Variants of a minibinder against heme-degrading monooxygenase HmoA

Target, bacterial HmoA: MVLEVADLRAADGGGEAFESTIRHGLDAVLSTSRGFVGYQLRRSVESPDRYLLMIEWASVEDHTVGFRESAAYEQWSAIVRPVFRGAPNVEHFALRASSTSER

Starting minibinder: SLAEKFFLTFAEFVSNTDKGDIPYLKKLFNKLEKLAKKIDSEFVKISLDIAKLMFKNAKMKFSGKPLTEKQKKEIKKDRKELRKLEGEVT

The predicted pose of the binder on its target:
Amino acid sequence: MVLEVADLRAADGGGEAFESTIRHGLDAVLSTSRGFVGYQLRRSVESPDRYLLMIEWASVEDHTVGFRESAAYEQWSAIVRPVFRGAPNVEHFALRASSTSER
Amino acid sequence: SLAEKFFLTFAEFVSNTDKGDIPYLKKLFNKLEKLAKKIDSEFVKISLDIAKLMFKNAKMKFSGKPLTEKQKKEIKKDRKELRKLEGEVT
């Protein structure tokens, strides 16, 4: 299990239009990919045009080989690139520690 | 806004290019063309070109007949052009 973290800039400054487009691509395209586990989209409080898209994959290879070489990647790329400002910065992280949130 | 409507319609179009419902894709593409005429945006122009190539390829893939060797070659060429157009959107 690995976490993809994509650091994004919204071309329109962010908001519901950007978020709706990203969610559509995630729900309609990415979620059907082999190894996809789930996602979170978080908006920066300090820089409202900045988002982190966090996607959990069963393995790095499911993302970097399976998805990136698929027709689904072409659909995803076509949907989201027009609403990004620049190329996203993407890295993968392994879980090393966690805790349950308290109330 | 008109641009927001365009890109949501574009996302719906793109996510359905592999479903085989060509009449629905045509309906969505016609909507994209109408919206694009009202929007002065380079991103909208490039996105419409992407949609046009995807629609062309979908019509070949879902014609009800196996792809000919000529059609396979054309689809490969069109995928290369799609990657080029997607790189122009930043």

The structures and effects described here are a model's predictions, plausible but never measured.

1. F43E replaced a phenylalanine in binder helix 3 that only grazed the target's Pro82. Its predicted effect on binding, judged against the starting design, was a large improvement, and the swap was kept. Glu43 formed a salt bridge with target Arg81 and rested against Pro82. The binder also shifted, and its Arg83 gained hydrogen bonds to the target backbone at Arg68 and Ser70. Both the charge pair and the new seating may have contributed.

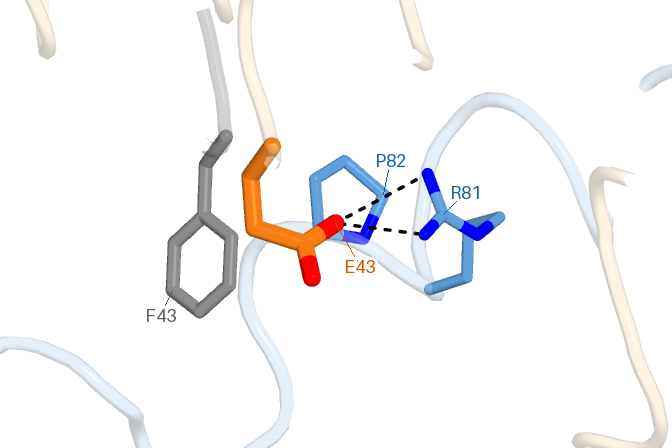
F43E beside target Arg81 and Pro82, with the old side chain gray, the new one orange and target residues blue. The close-ups each come from a single predicted structure, whose polar contacts are dashed; a bond that most other predictions lack is treated as absent in the text.

2. S15D, M54L and E86N came together. In helix 1, binder Ser15 had hydrogen-bonded to target His24, and in helix 3, Met54 had brushed target Glu74, Gln75 and Ala78. Glu86, in the binder's C-terminal loop, had lain against target Glu74, Ser77, Ala78 and Arg81, hydrogen-bonding to Ser77 and Arg81. Compared with the running best, the set was predicted to reduce affinity sharply and was dropped. Asp15 still bonded to His24, but Leu54 had no lasting contact, and Asn86 only touched Ser77 and bonded to the Ala78 backbone. The thinner contacts were a plausible cause, though no swap was isolated.

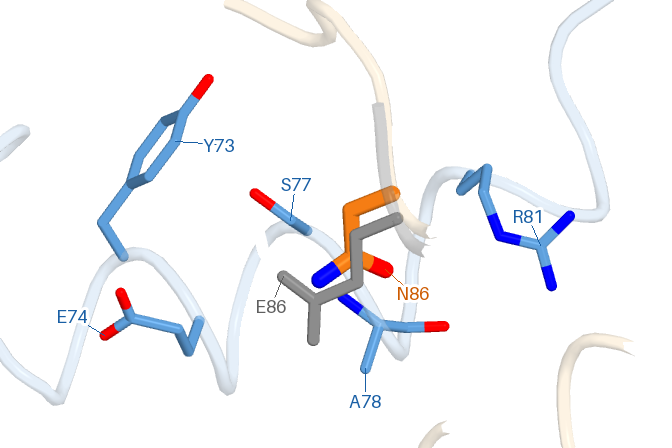
E86N with target Tyr73, Glu74, Ser77, Ala78 and Arg81.

3. S15E, E43D and G87L changed the binder's serine at target His24, its glutamate at target Arg81, and a loop glycine that skimmed target Tyr73 and Ser77. Applied together, they were predicted to be highly detrimental to binding and were discarded. Glu15 kept the His24 bond and reached target Ala28, Asp43 kept the salt bridge, and Leu87 leaned on Arg81. Binder Phe7, Leu8 and Ala11 each lost an interaction, suggesting that helix 1 sat less well.

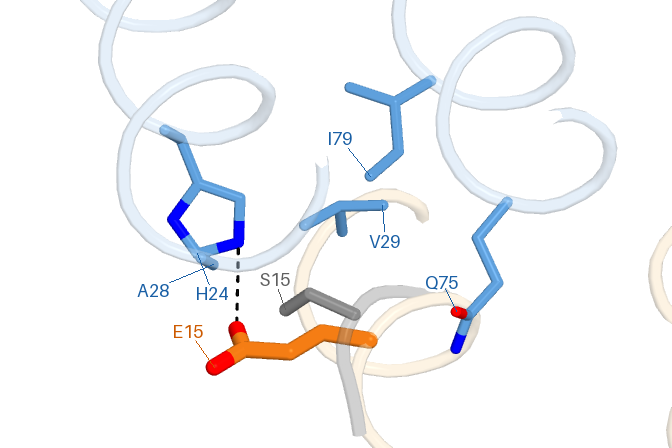
S15E with target His24, Ala28, Val29, Gln75 and Ile79.

4. D18Q lengthened and neutralized a binder residue in the loop after helix 1, where aspartate had just reached target Gln75. In the model this was a neutral change for binding, and Asp18 stayed. Gln18 met target Ala71, while binder Phe7 and Leu8 lost contact with target Val83 and Ser20, respectively. The gain and losses may have cancelled.

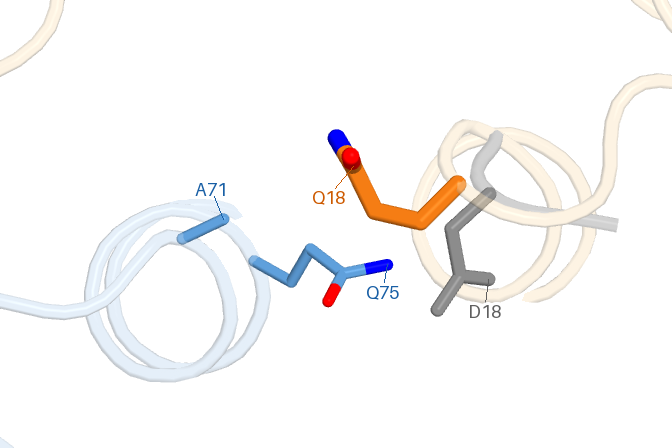
D18Q near target Ala71 and Gln75.

5. M54F put an aromatic ring in binder helix 3, where methionine had made only glancing contact with target Glu74, Gln75 and Ala78. According to the prediction, the variant bound better than the running best, which it replaced. Phe54 settled against all three residues. Its broad, rigid ring probably covered this stretch of target helix better than flexible methionine or the shorter leucine of variant 2.

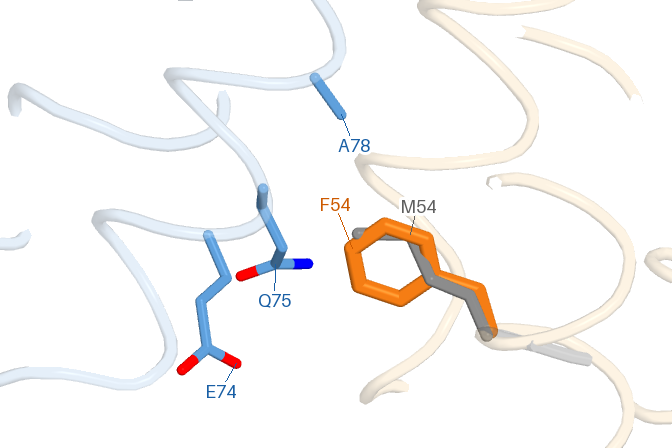
M54F with target Glu74, Gln75 and Ala78.

6. A11L enlarged an alanine in binder helix 1 that sat against target His24 and Ile79 and made a backbone hydrogen bond to His24. The computed effect on binding was a reduction, so Ala11 stayed. Leu11 touched both residues and target Thr21 as well, but the hydrogen bond disappeared, and binder Glu4 and Leu8 came away from target Ala17 and Ser20. The added bulk likely nudged the helix out of its close fit.

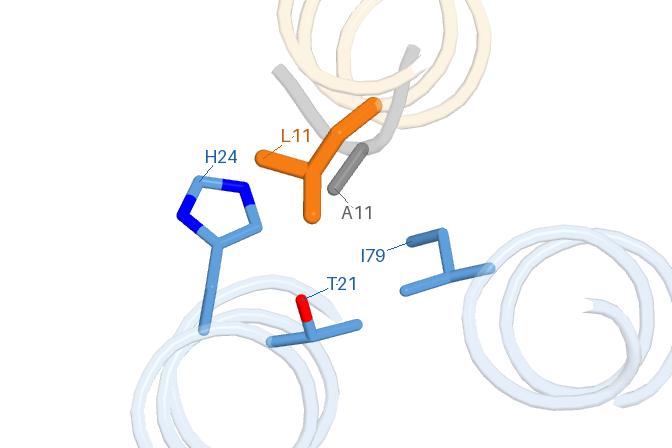
A11L with target Thr21, His24 and Ile79.

7. E4S, F10N and L85E altered both ends of the binder. In helix 1, Glu4 had touched target Ala17 and lain near the like-charged Asp12, while Phe10 had rested on target Ala78. The binder's loop residue Leu85 had grazed target Arg81. The combination was predicted to enhance affinity and became the running best. Ser4 scarcely reached Ala17, Asn10 hydrogen-bonded to the Ala78 backbone, and Glu85 lay against Arg81, which lost its salt bridge to binder Glu43. Binder Phe7 regained target Val83, and binder Glu12 met target His24. Relief of repulsion or the new bond could have helped, but no single swap could be credited.

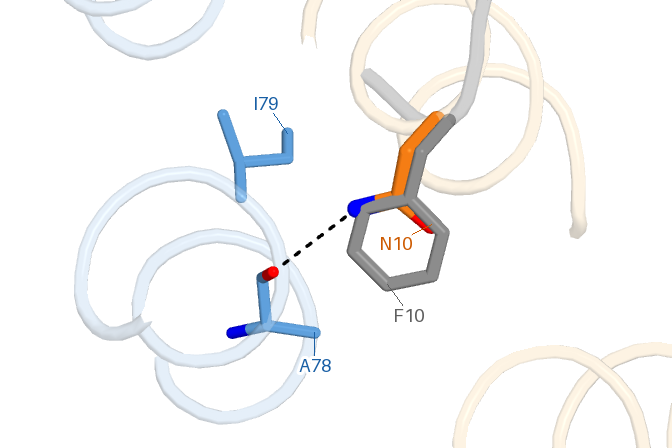
F10N with target Ala78 and Ile79.

8. S47Y placed a large ring in binder helix 3, where serine had faint contact with target Pro82. It was predicted to be neutral for binding and was not carried forward. Tyr47 did pack against Pro82, so extra coverage there apparently added little.

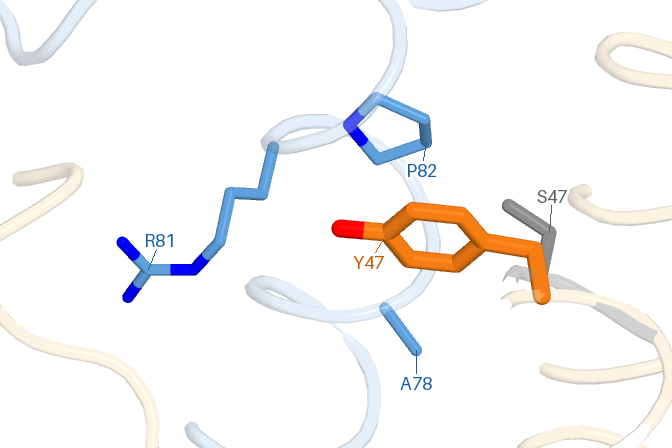
S47Y with target Ala78, Arg81 and Pro82.

9. L8P replaced a leucine in binder helix 1 that leaned on target Ser20. Introduced into this binder, it was a major setback for predicted binding, and Leu8 stayed. The model could not place the variant on the target with confidence. Proline lacks the amide hydrogen needed for helical hydrogen bonding, and it probably distorted a helix that carried much of the interface.

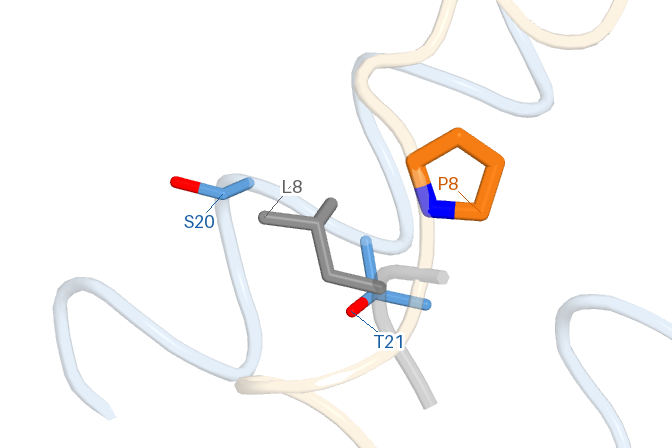
L8P laid onto the earlier design's pose, with target Ser20 and Thr21.

10. F54W enlarged the binder ring that covered target Glu74, Gln75 and Ala78. According to the prediction, this variant bound worse than the running best, and it was set aside. Trp54 kept Glu74 and Gln75 but lost Ala78. The fused rings seemed to fit less closely than phenylalanine, suggesting that shape mattered more than size.

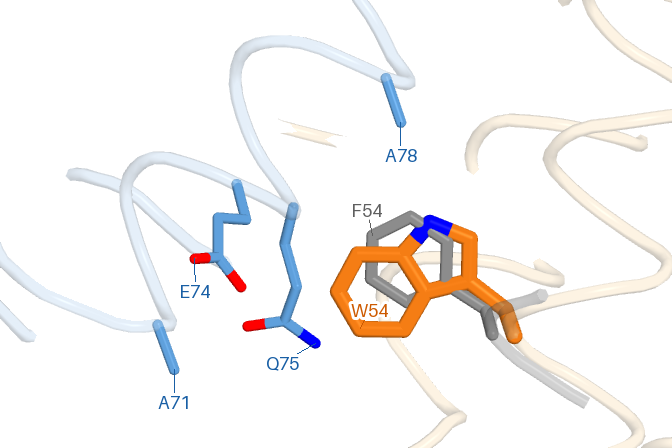
F54W with target Ala71, Glu74, Gln75 and Ala78.

11. E43D, now alone, shortened the binder's helix 3 glutamate, which by this stage merely brushed target Pro82. Its modelled effect on binding was neutral, and Glu43 stayed. Aspartate made the same light contact. With neither acid in a salt bridge in this background, side-chain length probably had little to affect.

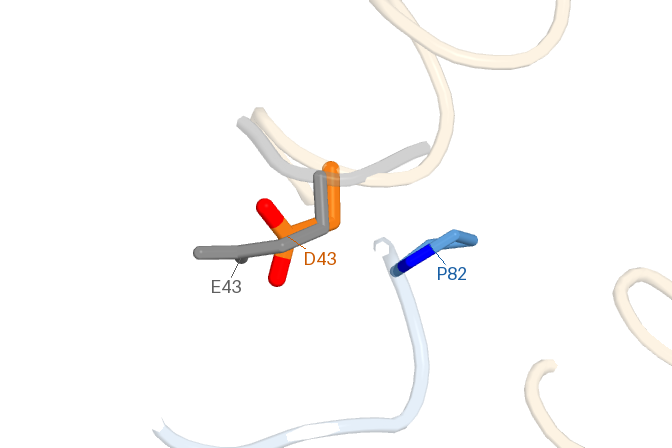
E43D beside target Pro82.

12. L8Q put a polar side chain in binder helix 1, in place of the leucine resting on target Ser20. It was predicted to preserve affinity and was not adopted. Gln8 lightly touched target Ala17, Ser20 and Thr21, and binder Glu12 left target His24. Read alongside the proline variant, this suggested that position 8 needed a helix-compatible residue more than a hydrophobic one.

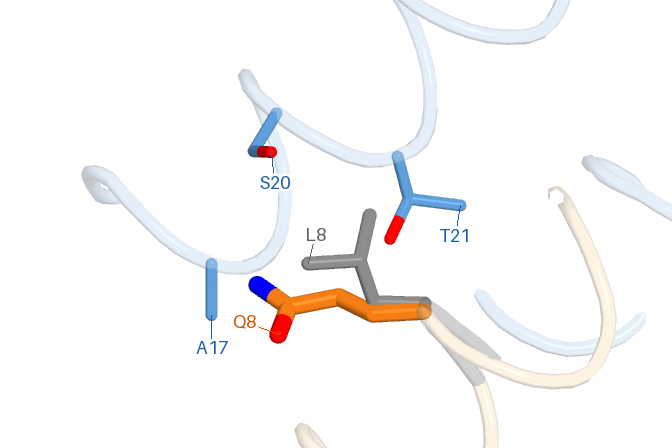
L8Q with target Ala17, Ser20 and Thr21.

13. E88G removed a side chain in the binder's C-terminal loop that lay against target Arg68 and formed a salt bridge with it. The swap was predicted to be neutral for binding, leaving the running best unchanged. Gly88 made only faint contacts with target Arg68, Tyr73, Arg81, Ala87 and Pro88. The bridge may have been worth little, as is common when water competes for the charges.

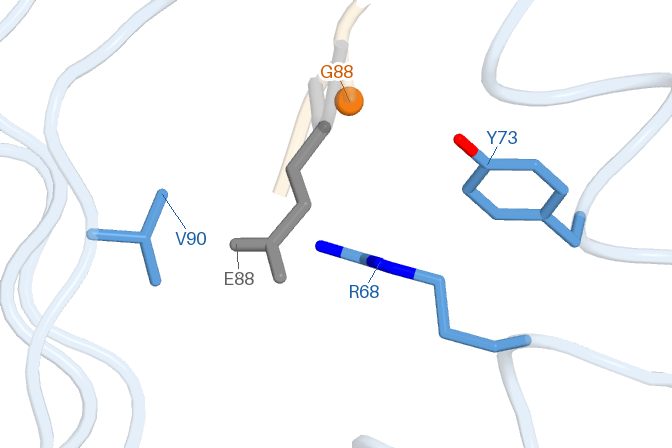
E88G with target Arg68, Tyr73 and Val90.

14. A11V introduced a branched side chain in binder helix 1, where alanine touched target His24 and Ile79 and bonded to His24 through the backbone. It was a setback for computed binding and was rejected. Like leucine, Val11 added contact with target Thr21 but lost the hydrogen bond. Binder Glu12 also parted from His24. Even modest extra bulk seemed too much here.

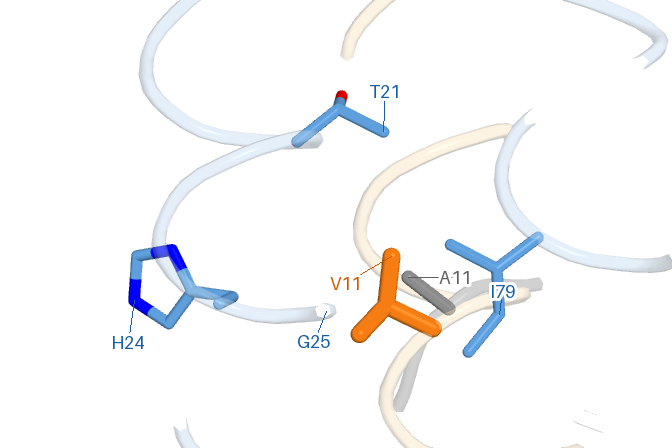
A11V with target Thr21, His24, Gly25 and Ile79.

15. E12H, D18S and V89Y were combined. Binder Glu12, in helix 1, had rested on target His24, and binder Asp18 had skimmed target Gln75. Val89, in the binder's C-terminal loop, had nestled among target Tyr73, Ser77, Val80, Arg81 and Phe84, with a backbone hydrogen bond to Trp76. According to the prediction, the variant bound far worse than the running best, and it was dropped. No reliable pose emerged. Tyrosine may have overfilled the valine's pocket, though the other swaps could not be cleared.

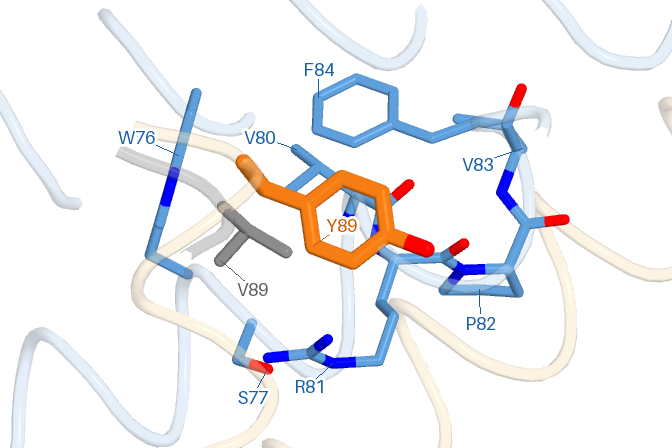
V89Y laid onto the earlier design's pose, with target Trp76, Ser77 and Val80 through Phe84.

16. E85M removed the charge from the binder loop residue lying against target Arg81. Its predicted effect on binding was neutral, and Glu85 stayed. Met85 hardly reached Arg81, which lost its backbone hydrogen bond with binder Gly87 but regained the salt bridge with binder Glu43. One interaction perhaps made up for the other.

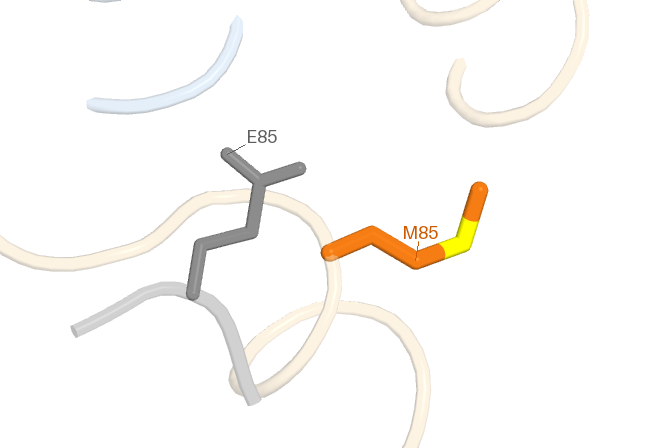
E85M with the old binder laid onto the new pose and no target residue close enough to draw.

17. E33K, E85L and G87D changed a glutamate in binder helix 2 that had no consistent target contact, the loop glutamate against target Arg81, and the glycine with a backbone bond to that arginine. Together they were predicted to be strongly detrimental to binding and were not kept. None of the new residues held a contact, the binder shifted, and its Arg79 and Arg83 lost interactions with the target. Since Leu85 had been present in earlier running bests, suspicion fell mainly on replacing the flexible Gly87, but that was never tested alone.

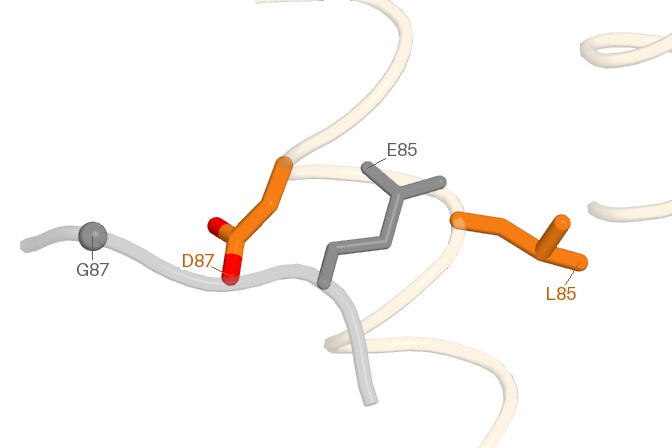
G87D and E85L with the old binder laid onto the new pose and no target residue close enough to draw.

18. E85W put a bulky aromatic in the binder's loop, where glutamate met target Arg81. It was predicted to be neutral for binding and was not retained. Trp85 lay against Arg81 and added a backbone hydrogen bond to it, while binder Glu86 reached target Tyr73. The contacts did not explain why these additions brought no gain.

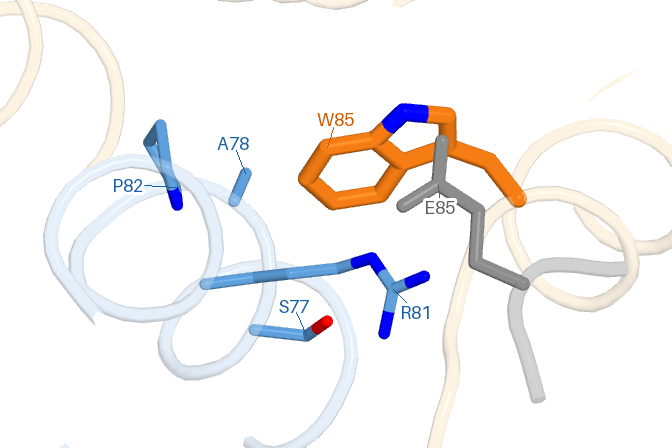
E85W with target Ser77, Ala78, Arg81 and Pro82.

The best design overall was variant 7, which carried E4S, F10N, F43E, M54F and L85E. It was predicted to bind far better than the start, with a confidently modelled interface.

Final sequence: SLASKFFLTNAEFVSNTDKGDIPYLKKLFNKLEKLAKKIDSEEVKISLDIAKLFFKNAKMKFSGKPLTEKQKKEIKKDRKELRKEEGEVT

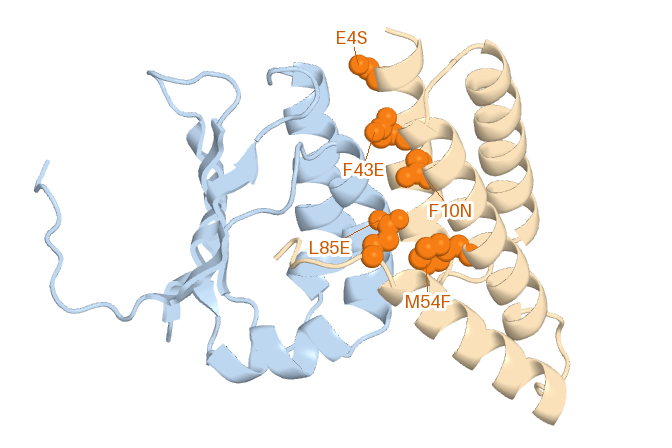
The final complex, with the target pale blue, the binder pale orange and side chains that differ from the start as orange spheres.

The predictions favored a binder that held the target helix from Glu74 to Val83 along with the patch around target His24. In binder helix 1, that meant a small alanine at 11, hydrophobic Phe7 and Val14, and hydrogen bonds from Asn10, Ser15 and Thr17. In helix 3, phenylalanine suited position 54 better than methionine or tryptophan. Glutamate was strongly preferred to phenylalanine at 43, although its salt bridge came and went and aspartate later served equally. In helix 4, binder Arg79 and Arg83 supplied positive charges opposite target Glu74.

The binder's C-terminal loop completed the modelled interface. Its Glu86 and Gly87 made backbone bonds to target Arg81, its compact Val89 filled a largely hydrophobic pocket, and its Thr90 bonded to target His63 and Trp76. Single swaps at binder positions 18, 47, 85 and 88 made little difference, as did glutamine at 8. The predictions disfavored proline at 8, added bulk at 11 and tryptophan at 54. Variants that changed binder Ser15, Glu86, Gly87 or Val89 all fared far worse, but each carried several swaps, so the case for preserving those residues was less direct.